Side-chain swaps in a nanobody against Csm2

The surface this nanobody covers on Csm2, a bacterial CRISPR system Cms protein, is built from helices. It combines alanines, leucines and aromatic rings with both acidic and basic side chains.

Target sequence: MRQQRGQQVTVNPDEVKQIVRNANYELLVRQAEVWGVELERQGLRMAQIRRVFGEVKRLTMRWEPIRLRMLRPKLAYIASRAGRGGQMLRDILTPGIDAVFDETSDDAEQQQRFKVLADFFEALLAYFYAAERQGGRGQ

Starting nanobody: QVQLVESGGGLVQPGRSLRLSCAASGYIISDNVVAWYRQAPGKQRELVASINTFGFTIYADSVKGRFTISRDNGKNTVYLQMNSLKPEDTAVYYCNVIDDDYWGQGTQVTVSS

Modelled complex:
């Protein structure tokens, strides 16, 4: 028996690091779909994810590596208040942030890796929003 | 007031093309992640394509090679070019800014003989 059916969706930090360090866009899109849907199923709320998205969006407009480093402890704080979905979001993004800085001090390389991380997060959000259910539109 | 208006849907034969438009007012489209979603009767809403602030694009597997998302910053508009349309593409198509909860009425695309 190779693998049991119904195994829980989990975050593999090595896959996140491979996406970010190697710009593996095929893996990026596949995992963004799987984990974006799972974040919604785990009960992550729009308001919770917006706090993180606002920080990432700011960084896409103006690269500031110190602010990205500071997002790591902010994720731990958000996760402590957001249940399983928040913990999963932290578990995805923390190794992603670490991979931006891992084994490199070159700012241009770090910025290139951040662009991949941002692409990944935005893909996650696109699939999360597809899975999100809203009551009647324009509440 | 922020608005997104979808247009360009219609009834077409299989193999034909349509171009959908998503015109924005009240914010700058190029500063946002914009996506096209679709929902067929009795089915879950699915991501069709997205374009982010860097210009990175994502496509659903079912539309890769046939659909192209693009952005015209001068017109503050995002487009979805839909080529080689199939009956399976029949749905209401919605555009949305990712961090916005507003969903418009959508535009109907029907692909039928």
């Amino acid at each position: 028996m190779r693998q049991q059916r119904g195994q829980q969706v989990t975050v593999n930090p090595d896959e996140v690091k491979q996406i970010v360090r190697n710009a593996n866009y095929e893996l990026l899109v596949r995992q963004a779909e799987v984990w974006g849907v799972e974040l919604e199923r785990q009960g992550l709320r729009m308001a919770q994810i917006r706090r993180v998205f606002g920080e990432v969006k700011r960084l896409t407009m103006r690269w500031e590596p110190i602010r990205l480093r500071m997002l790591r402890p902010k994720l731990a704080y958000i996760a402590s208040r957001a249940g399983r979905g928040g913990q999963m979001l932290r578990d995805i993004l923390t190794p992603g942030i670490d991979a931006v800085f891992d084994e490199t001090s070159d700012d241009a390389e770090q910025q290139q890796r951040f662009k991949v991380l941002a692409d990944f997060f935005e893909a996650l959000l696109a699939y999360f929003y597809a899975a999100e259910r809203q009551g009647g539109r324009g509440q | 007031q922020v608005q997104l208006v979808e247009s360009g849907g219609g009834l077409v034969q299989p193999g034909r093309s349509l171009r959908l438009s998503c015109a924005a007012s009240g914010y700058i489209i190029s500063d946002n992640v914009v996506a096209w979603y679709r929902q067929a009767p009795g089915k879950q809403r699915e991501l069709v394509a997205s374009i982010n602030t860097f210009g990175f694009t994502i496509y659903a597997d079912s539309v890769k090679g046939r659909f192209t998302i693009s952005r015209d910053n001068g017109k503050n508009t995002v487009y979805l070019q839909m080529n080689s349309l199939k009956p399976e593409d029949t749905a209401v198509y919605y555009c949305n800014v990712i961090d916005d909860d507003y969903w418009g009425q959508g535009t109907q695309v029907t692909v039928s003989s």

Every gain, loss and unchanged result below was estimated by computer, as were the structures, and none was measured. Numbering runs sequentially along each chain, without an antibody scheme. Swaps are always in the nanobody, and each mutant was made from and compared with the current lead, initially the starting design.

1. I98K ranked far worse. In CDR3, Ile98 had rested against the target's Leu125, Ala126 and Tyr129, with a backbone hydrogen bond to that tyrosine. The lysine mutant could not be placed reliably, probably because a charge is costly to bury in such a nonpolar patch.

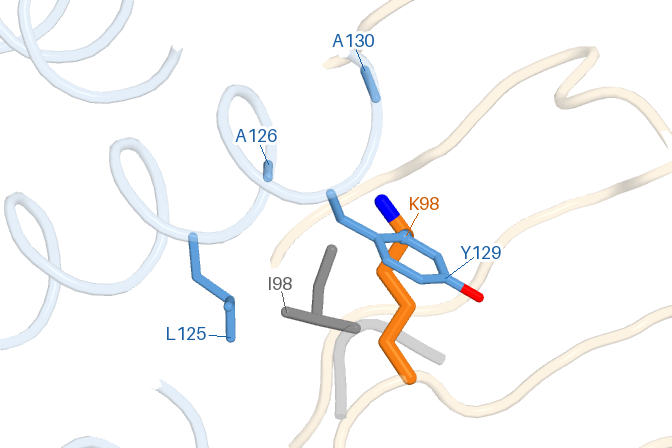
I98K beside target Leu125, Ala126 and Tyr129, with the old side chain gray, the new one orange and target residues blue. The close-ups each come from a single predicted structure, whose polar contacts are dashed; the description keeps to bonds found in a majority of the models.

2. V33S/I58T scored far below the current lead. Val33 in CDR1 had touched target Glu122, and Ile58 in CDR2 had touched target Ala123. No dependable complex emerged. Both swaps traded hydrocarbon for a smaller, hydroxyl-bearing side chain, which may have loosened the packing, but their effects cannot be separated.

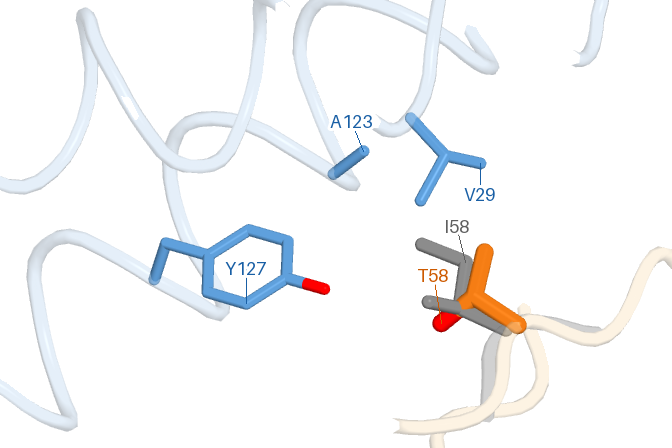
I58T overlaid on the earlier pose, near target Val29, Ala123 and Tyr127.

3. With N32D/F56L, predicted affinity fell. The nanobody's Asn32 had hydrogen-bonded to target Lys57, while its Phe56 lay against target Tyr25, Leu28 and Asp119. An aspartate near a lysine looks reasonable, so losing the broad ring is a tempting explanation, but the mutant's placement was uncertain and neither swap was tested alone.

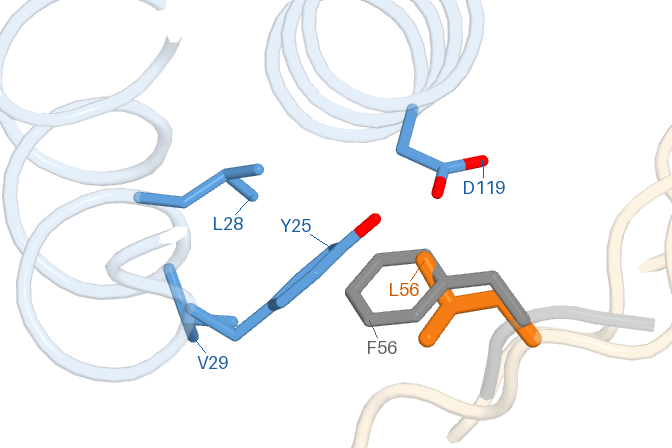
F56L with target Tyr25, Leu28, Val29 and Asp119.

4. D31Y left the ranking about the same. Asp31 in CDR1 had only grazed target Lys57 and Met61. The tyrosine settled against Met61, and the nanobody's Asp101 gained packing with target Arg50. These added contacts brought no clear benefit, and the swap was not kept.

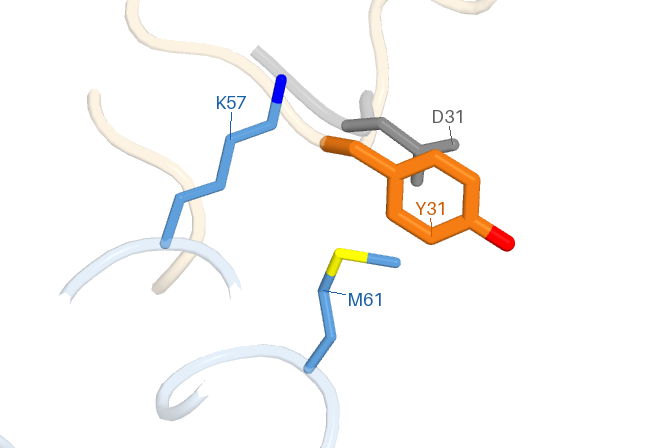
D31Y next to target Lys57 and Met61.

5. F54I/I98E made the modelled interaction much weaker. Phe54 in CDR2 had leaned on target Thr60 and Lys115, and Ile98 on the nonpolar patch around target Leu125. There was no trustworthy pose to inspect. Burying an acid at position 98 plausibly hurt, though the lost ring may also have mattered.

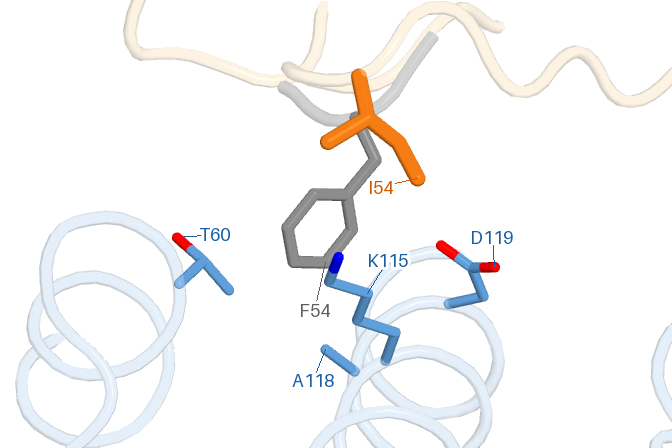
F54I superimposed on the earlier pose, with target Thr60, Lys115 and Asp119.

6. Predicted affinity fell sharply for N52K/D101I. Asn52 in CDR2 had hydrogen-bonded to target Asp119 and Glu122, while Asp101 in CDR3 touched target Met46 and formed a salt bridge with target Arg50. The new arrangement was unresolved. Isoleucine cannot make that bridge, and lysine may have been too long to replace asparagine despite its complementary charge.

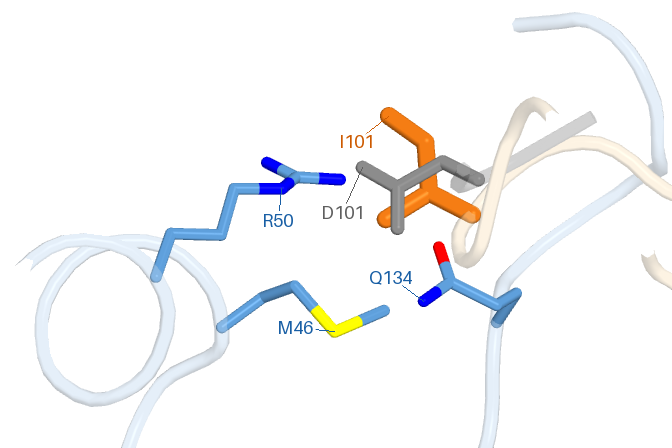
D101I overlaid on the earlier pose, near target Met46, Arg50 and Gln134.

7. I98N scored far below the current lead. No convincing interface replaced the one in which isoleucine met target Leu125, Ala126 and Tyr129. Asparagine is neutral and roughly similar in size, which suggests that polarity, even without a charge, was unwelcome here.

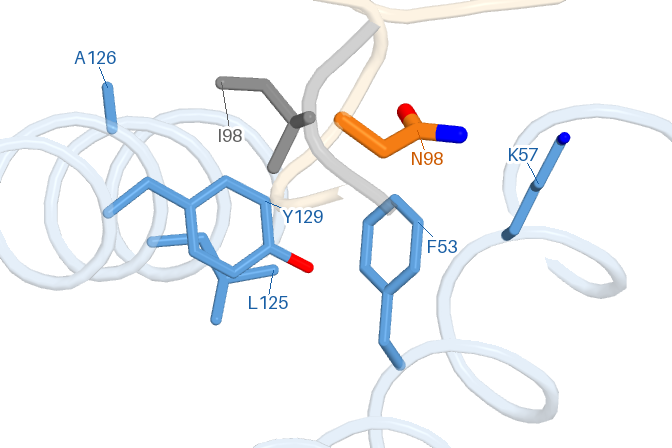
I98N placed on the earlier pose, among target Phe53, Leu125, Ala126 and Tyr129.

8. F56Y/I98Y ranked far worse. The nanobody's Phe56 had faced target Tyr25 and Leu28, and its Ile98 had faced target Leu125 and Ala126. Each swap brought a hydroxyl to a largely nonpolar site, where it might lack a partner. With no reliable structure, either or both could be responsible.

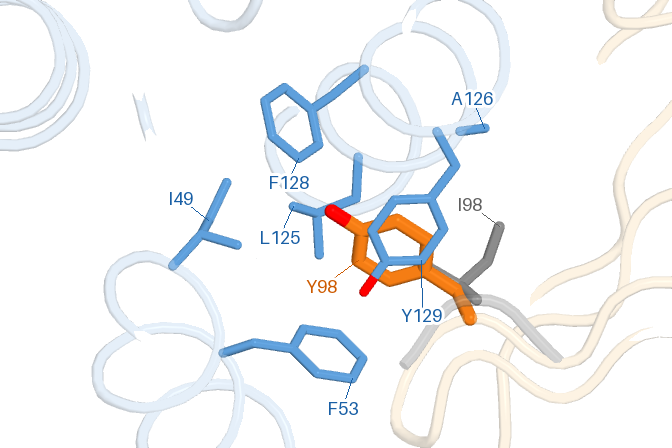
I98Y superimposed on the earlier pose, with target Phe53, Leu125, Phe128 and Tyr129.

9. With I98E alone, the modelled interaction got much weaker. Isoleucine's fit against target Leu125, Ala126 and Tyr129 gave way to an ill-defined complex. The acid was thus enough for a large loss without the F54I of mutant 5, consistent with this patch disfavoring either charge.

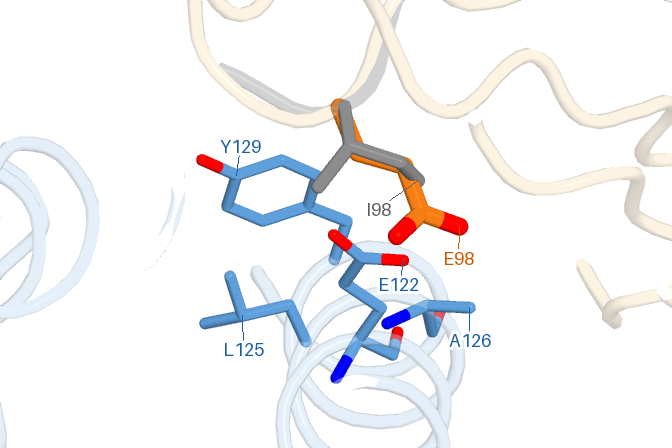
I98E overlaid on the earlier pose, near target Glu122, Leu125, Ala126 and Tyr129.

10. I58L raised predicted affinity. Isoleucine had contacted target Ala123, and leucine kept that contact while also reaching target Val29 and Tyr127. The two are isomers, so the gain probably came from shape, with leucine branching farther from the backbone. This mutant became the current lead.

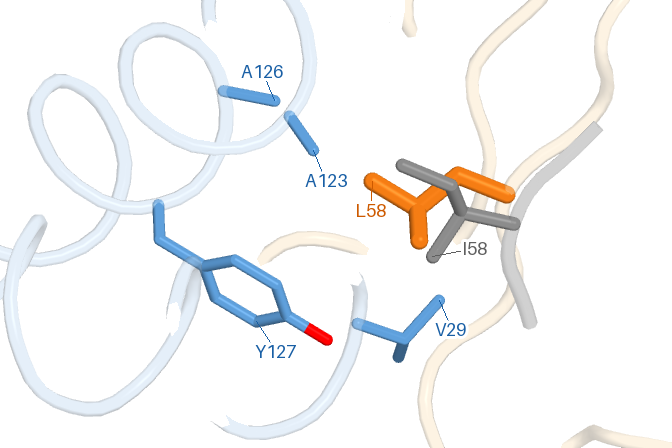
I58L with target Val29, Ala123 and Tyr127.

11. V33E ranked far worse than the current lead. Valine had sat against target Glu122, so the swap would have put one carboxylate beside another. Repulsion is a likely cause, although the mutant's position was too uncertain to show it.

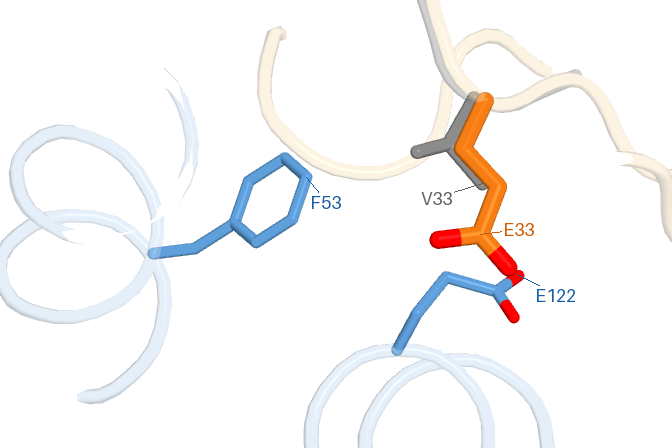
V33E placed on the earlier pose, beside target Phe53 and Glu122.

12. F54R scored far above the current lead. Phenylalanine had lain against target Thr60 and Lys115. Arginine retained the Lys115 contact and added salt bridges to target Asp119 and Glu122, pairing with acids that a phenyl ring could not satisfy. That apparently outweighed the nanobody's Asn52 losing its packing against Glu122, and its Asp101 losing the bridge to target Arg50. F54R was carried forward with I58L.

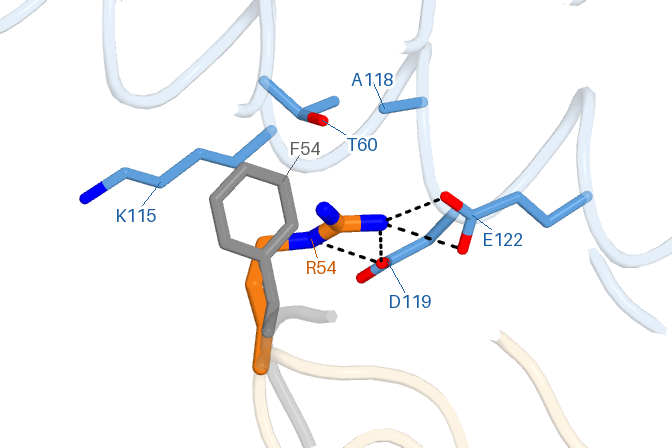
F54R among target Thr60, Lys115, Asp119 and Glu122.

13. R54Y sent predicted affinity steeply down. Tyrosine still touched target Lys115 but gave up the bridges to target Asp119 and Glu122. Elsewhere, the nanobody's Phe56 left target Leu28 and its Trp103 met target Arg137. With both aromatics trailing arginine, charge seemed to matter more here than bulk.

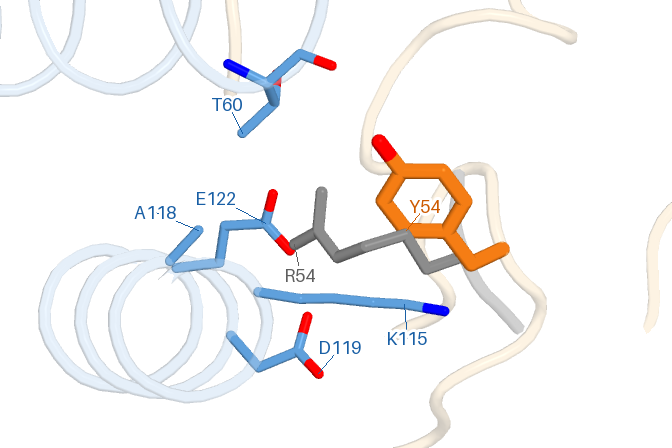
R54Y beside target Lys115, Asp119 and Glu122.

14. I98F scored about level with the current lead. Phenylalanine kept isoleucine's contacts with target Leu125 and Ala126, exchanged target Tyr129 for Phe53, and made its backbone hydrogen bond to target Arg50 instead. The site appeared to accept a larger side chain that stayed nonpolar. Ile98 was retained.

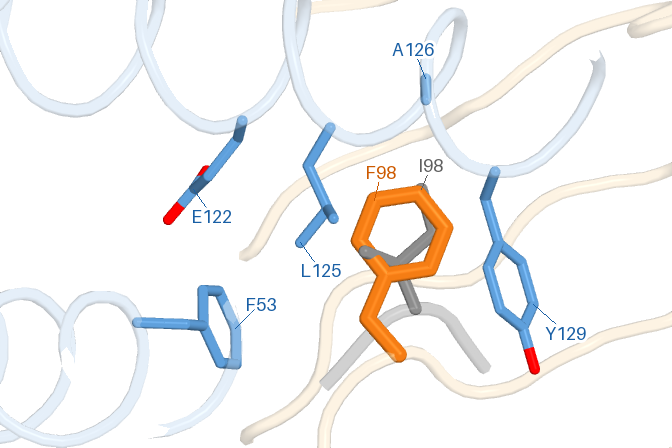
I98F with target Phe53, Leu125, Ala126 and Tyr129.

15. For N32E/R54L, the modelled interaction got far weaker. Glu32 turned a hydrogen bond with target Lys57 into a salt bridge, but the nanobody's Asp99 lost its own bridge to that lysine. Leu54 touched target Thr60 and Lys115 without pairing with the nearby acids. Losing arginine was the likelier cause, given mutant 13, though N32E was not isolated.

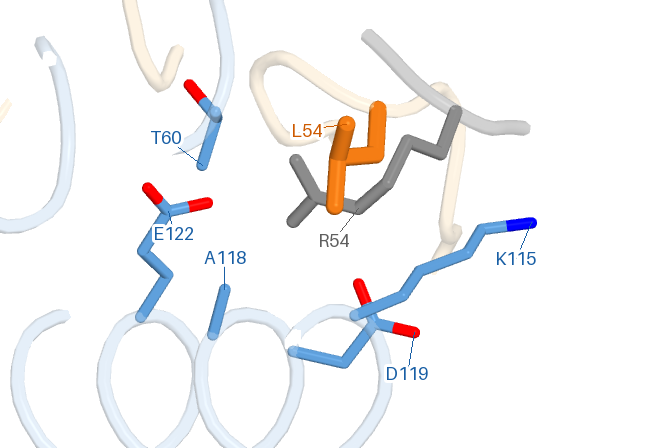
R54L near target Thr60, Lys115, Asp119 and Glu122.

16. V33L/D99I ranked better. Where valine had met target Glu122, Leu33 met target Leu125. In CDR3, Ile99 gave up aspartate's salt bridge to target Lys57, kept the contact with target Phe53 and the backbone hydrogen bond to target Arg50, and added packing against that arginine. The nanobody's Asn32 and Tyr37 lost hydrogen bonds, so better nonpolar packing may have repaid some polar losses. Neither swap can be credited alone, and both entered the current lead.

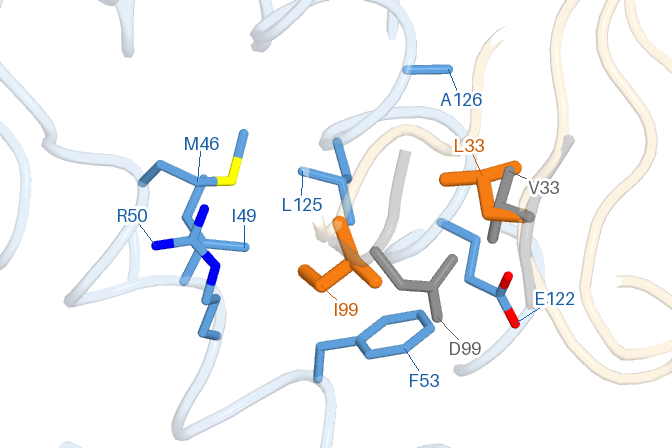
D99I and V33L, with the old binder overlaid on the new pose, near target Arg50, Phe53, Glu122 and Leu125.

17. S50R/R54K brought a large fall in predicted affinity. Ser50 in CDR2 had just brushed target Ala126, while Arg54 lay along target Thr60 and Lys115 and bridged to target Asp119. No credible docking resulted. An arginine at nanobody position 50 may have crowded the interface, so this does not show whether lysine alone could serve at 54.

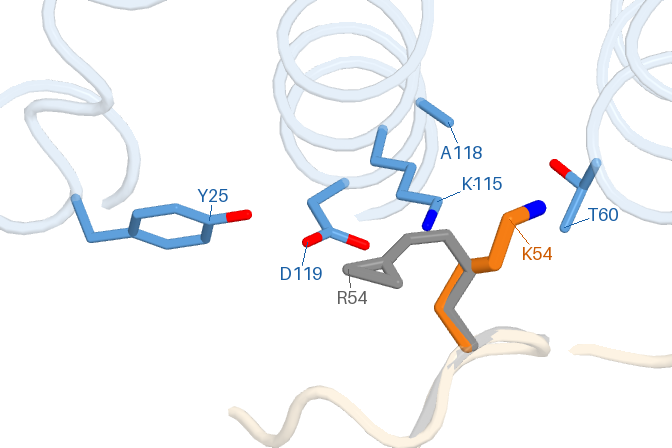
R54K superimposed on the earlier pose, with target Thr60, Lys115 and Asp119.

18. I99Y scored below the current lead. Isoleucine had contacted target Arg50 and Phe53. Tyrosine stayed on Phe53 but left Arg50, reaching target Lys57 and hydrogen-bonding to target Glu122. The nanobody shifted, and its Leu33 came off target Leu125. Despite new hydrogen bonds from the framework, the larger ring seemed to disturb the surrounding fit.

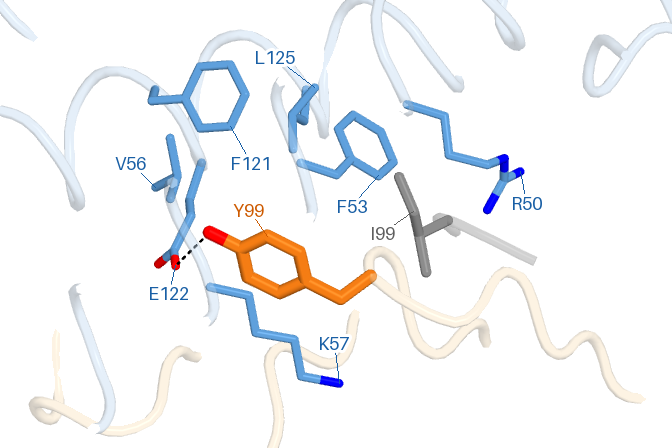
I99Y among target Arg50, Phe53, Lys57 and Glu122.

The best design overall was mutant 16, carrying V33L/F54R/I58L/D99I. It ranked far better than the start, and its interface was predicted with confidence.

Final nanobody: QVQLVESGGGLVQPGRSLRLSCAASGYIISDNLVAWYRQAPGKQRELVASINTRGFTLYADSVKGRFTISRDNGKNTVYLQMNSLKPEDTAVYYCNVIIDDYWGQGTQVTVSS

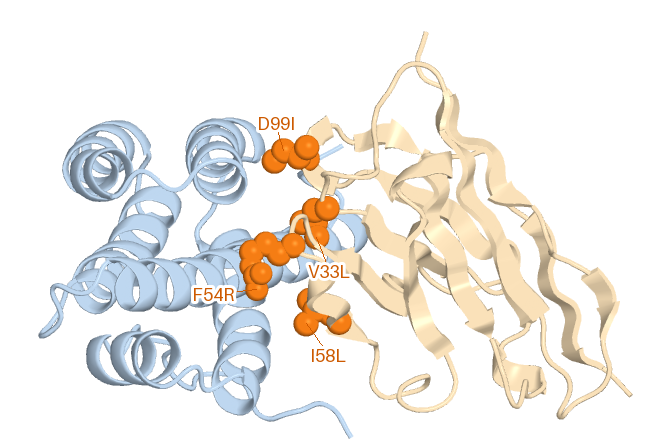
The whole final complex, with Csm2 pale blue, the nanobody pale orange and the side chains changed by V33L/F54R/I58L/D99I as orange spheres.

For this face of Csm2, the predictions favored nonpolar packing plus a well-placed positive charge. In CDR2, that meant Arg54 paired with target Asp119, and Leu58 spanning target Val29, Ala123 and Tyr127. The nanobody's Asn52 and Phe56 supplied hydrogen bonding and aromatic packing alongside, though they were only ever changed in double mutants. Position 98 called for a hydrophobe, isoleucine or phenylalanine, against target Leu125 and Ala126. The aliphatic Leu33 and Ile99 were favored as a pair, facing target Leu125 and Phe53 respectively.

The predictions argued against charged or strongly polar residues at nanobody position 98, an acid at 33, tyrosine at 99, and trading Arg54 for an uncharged side chain.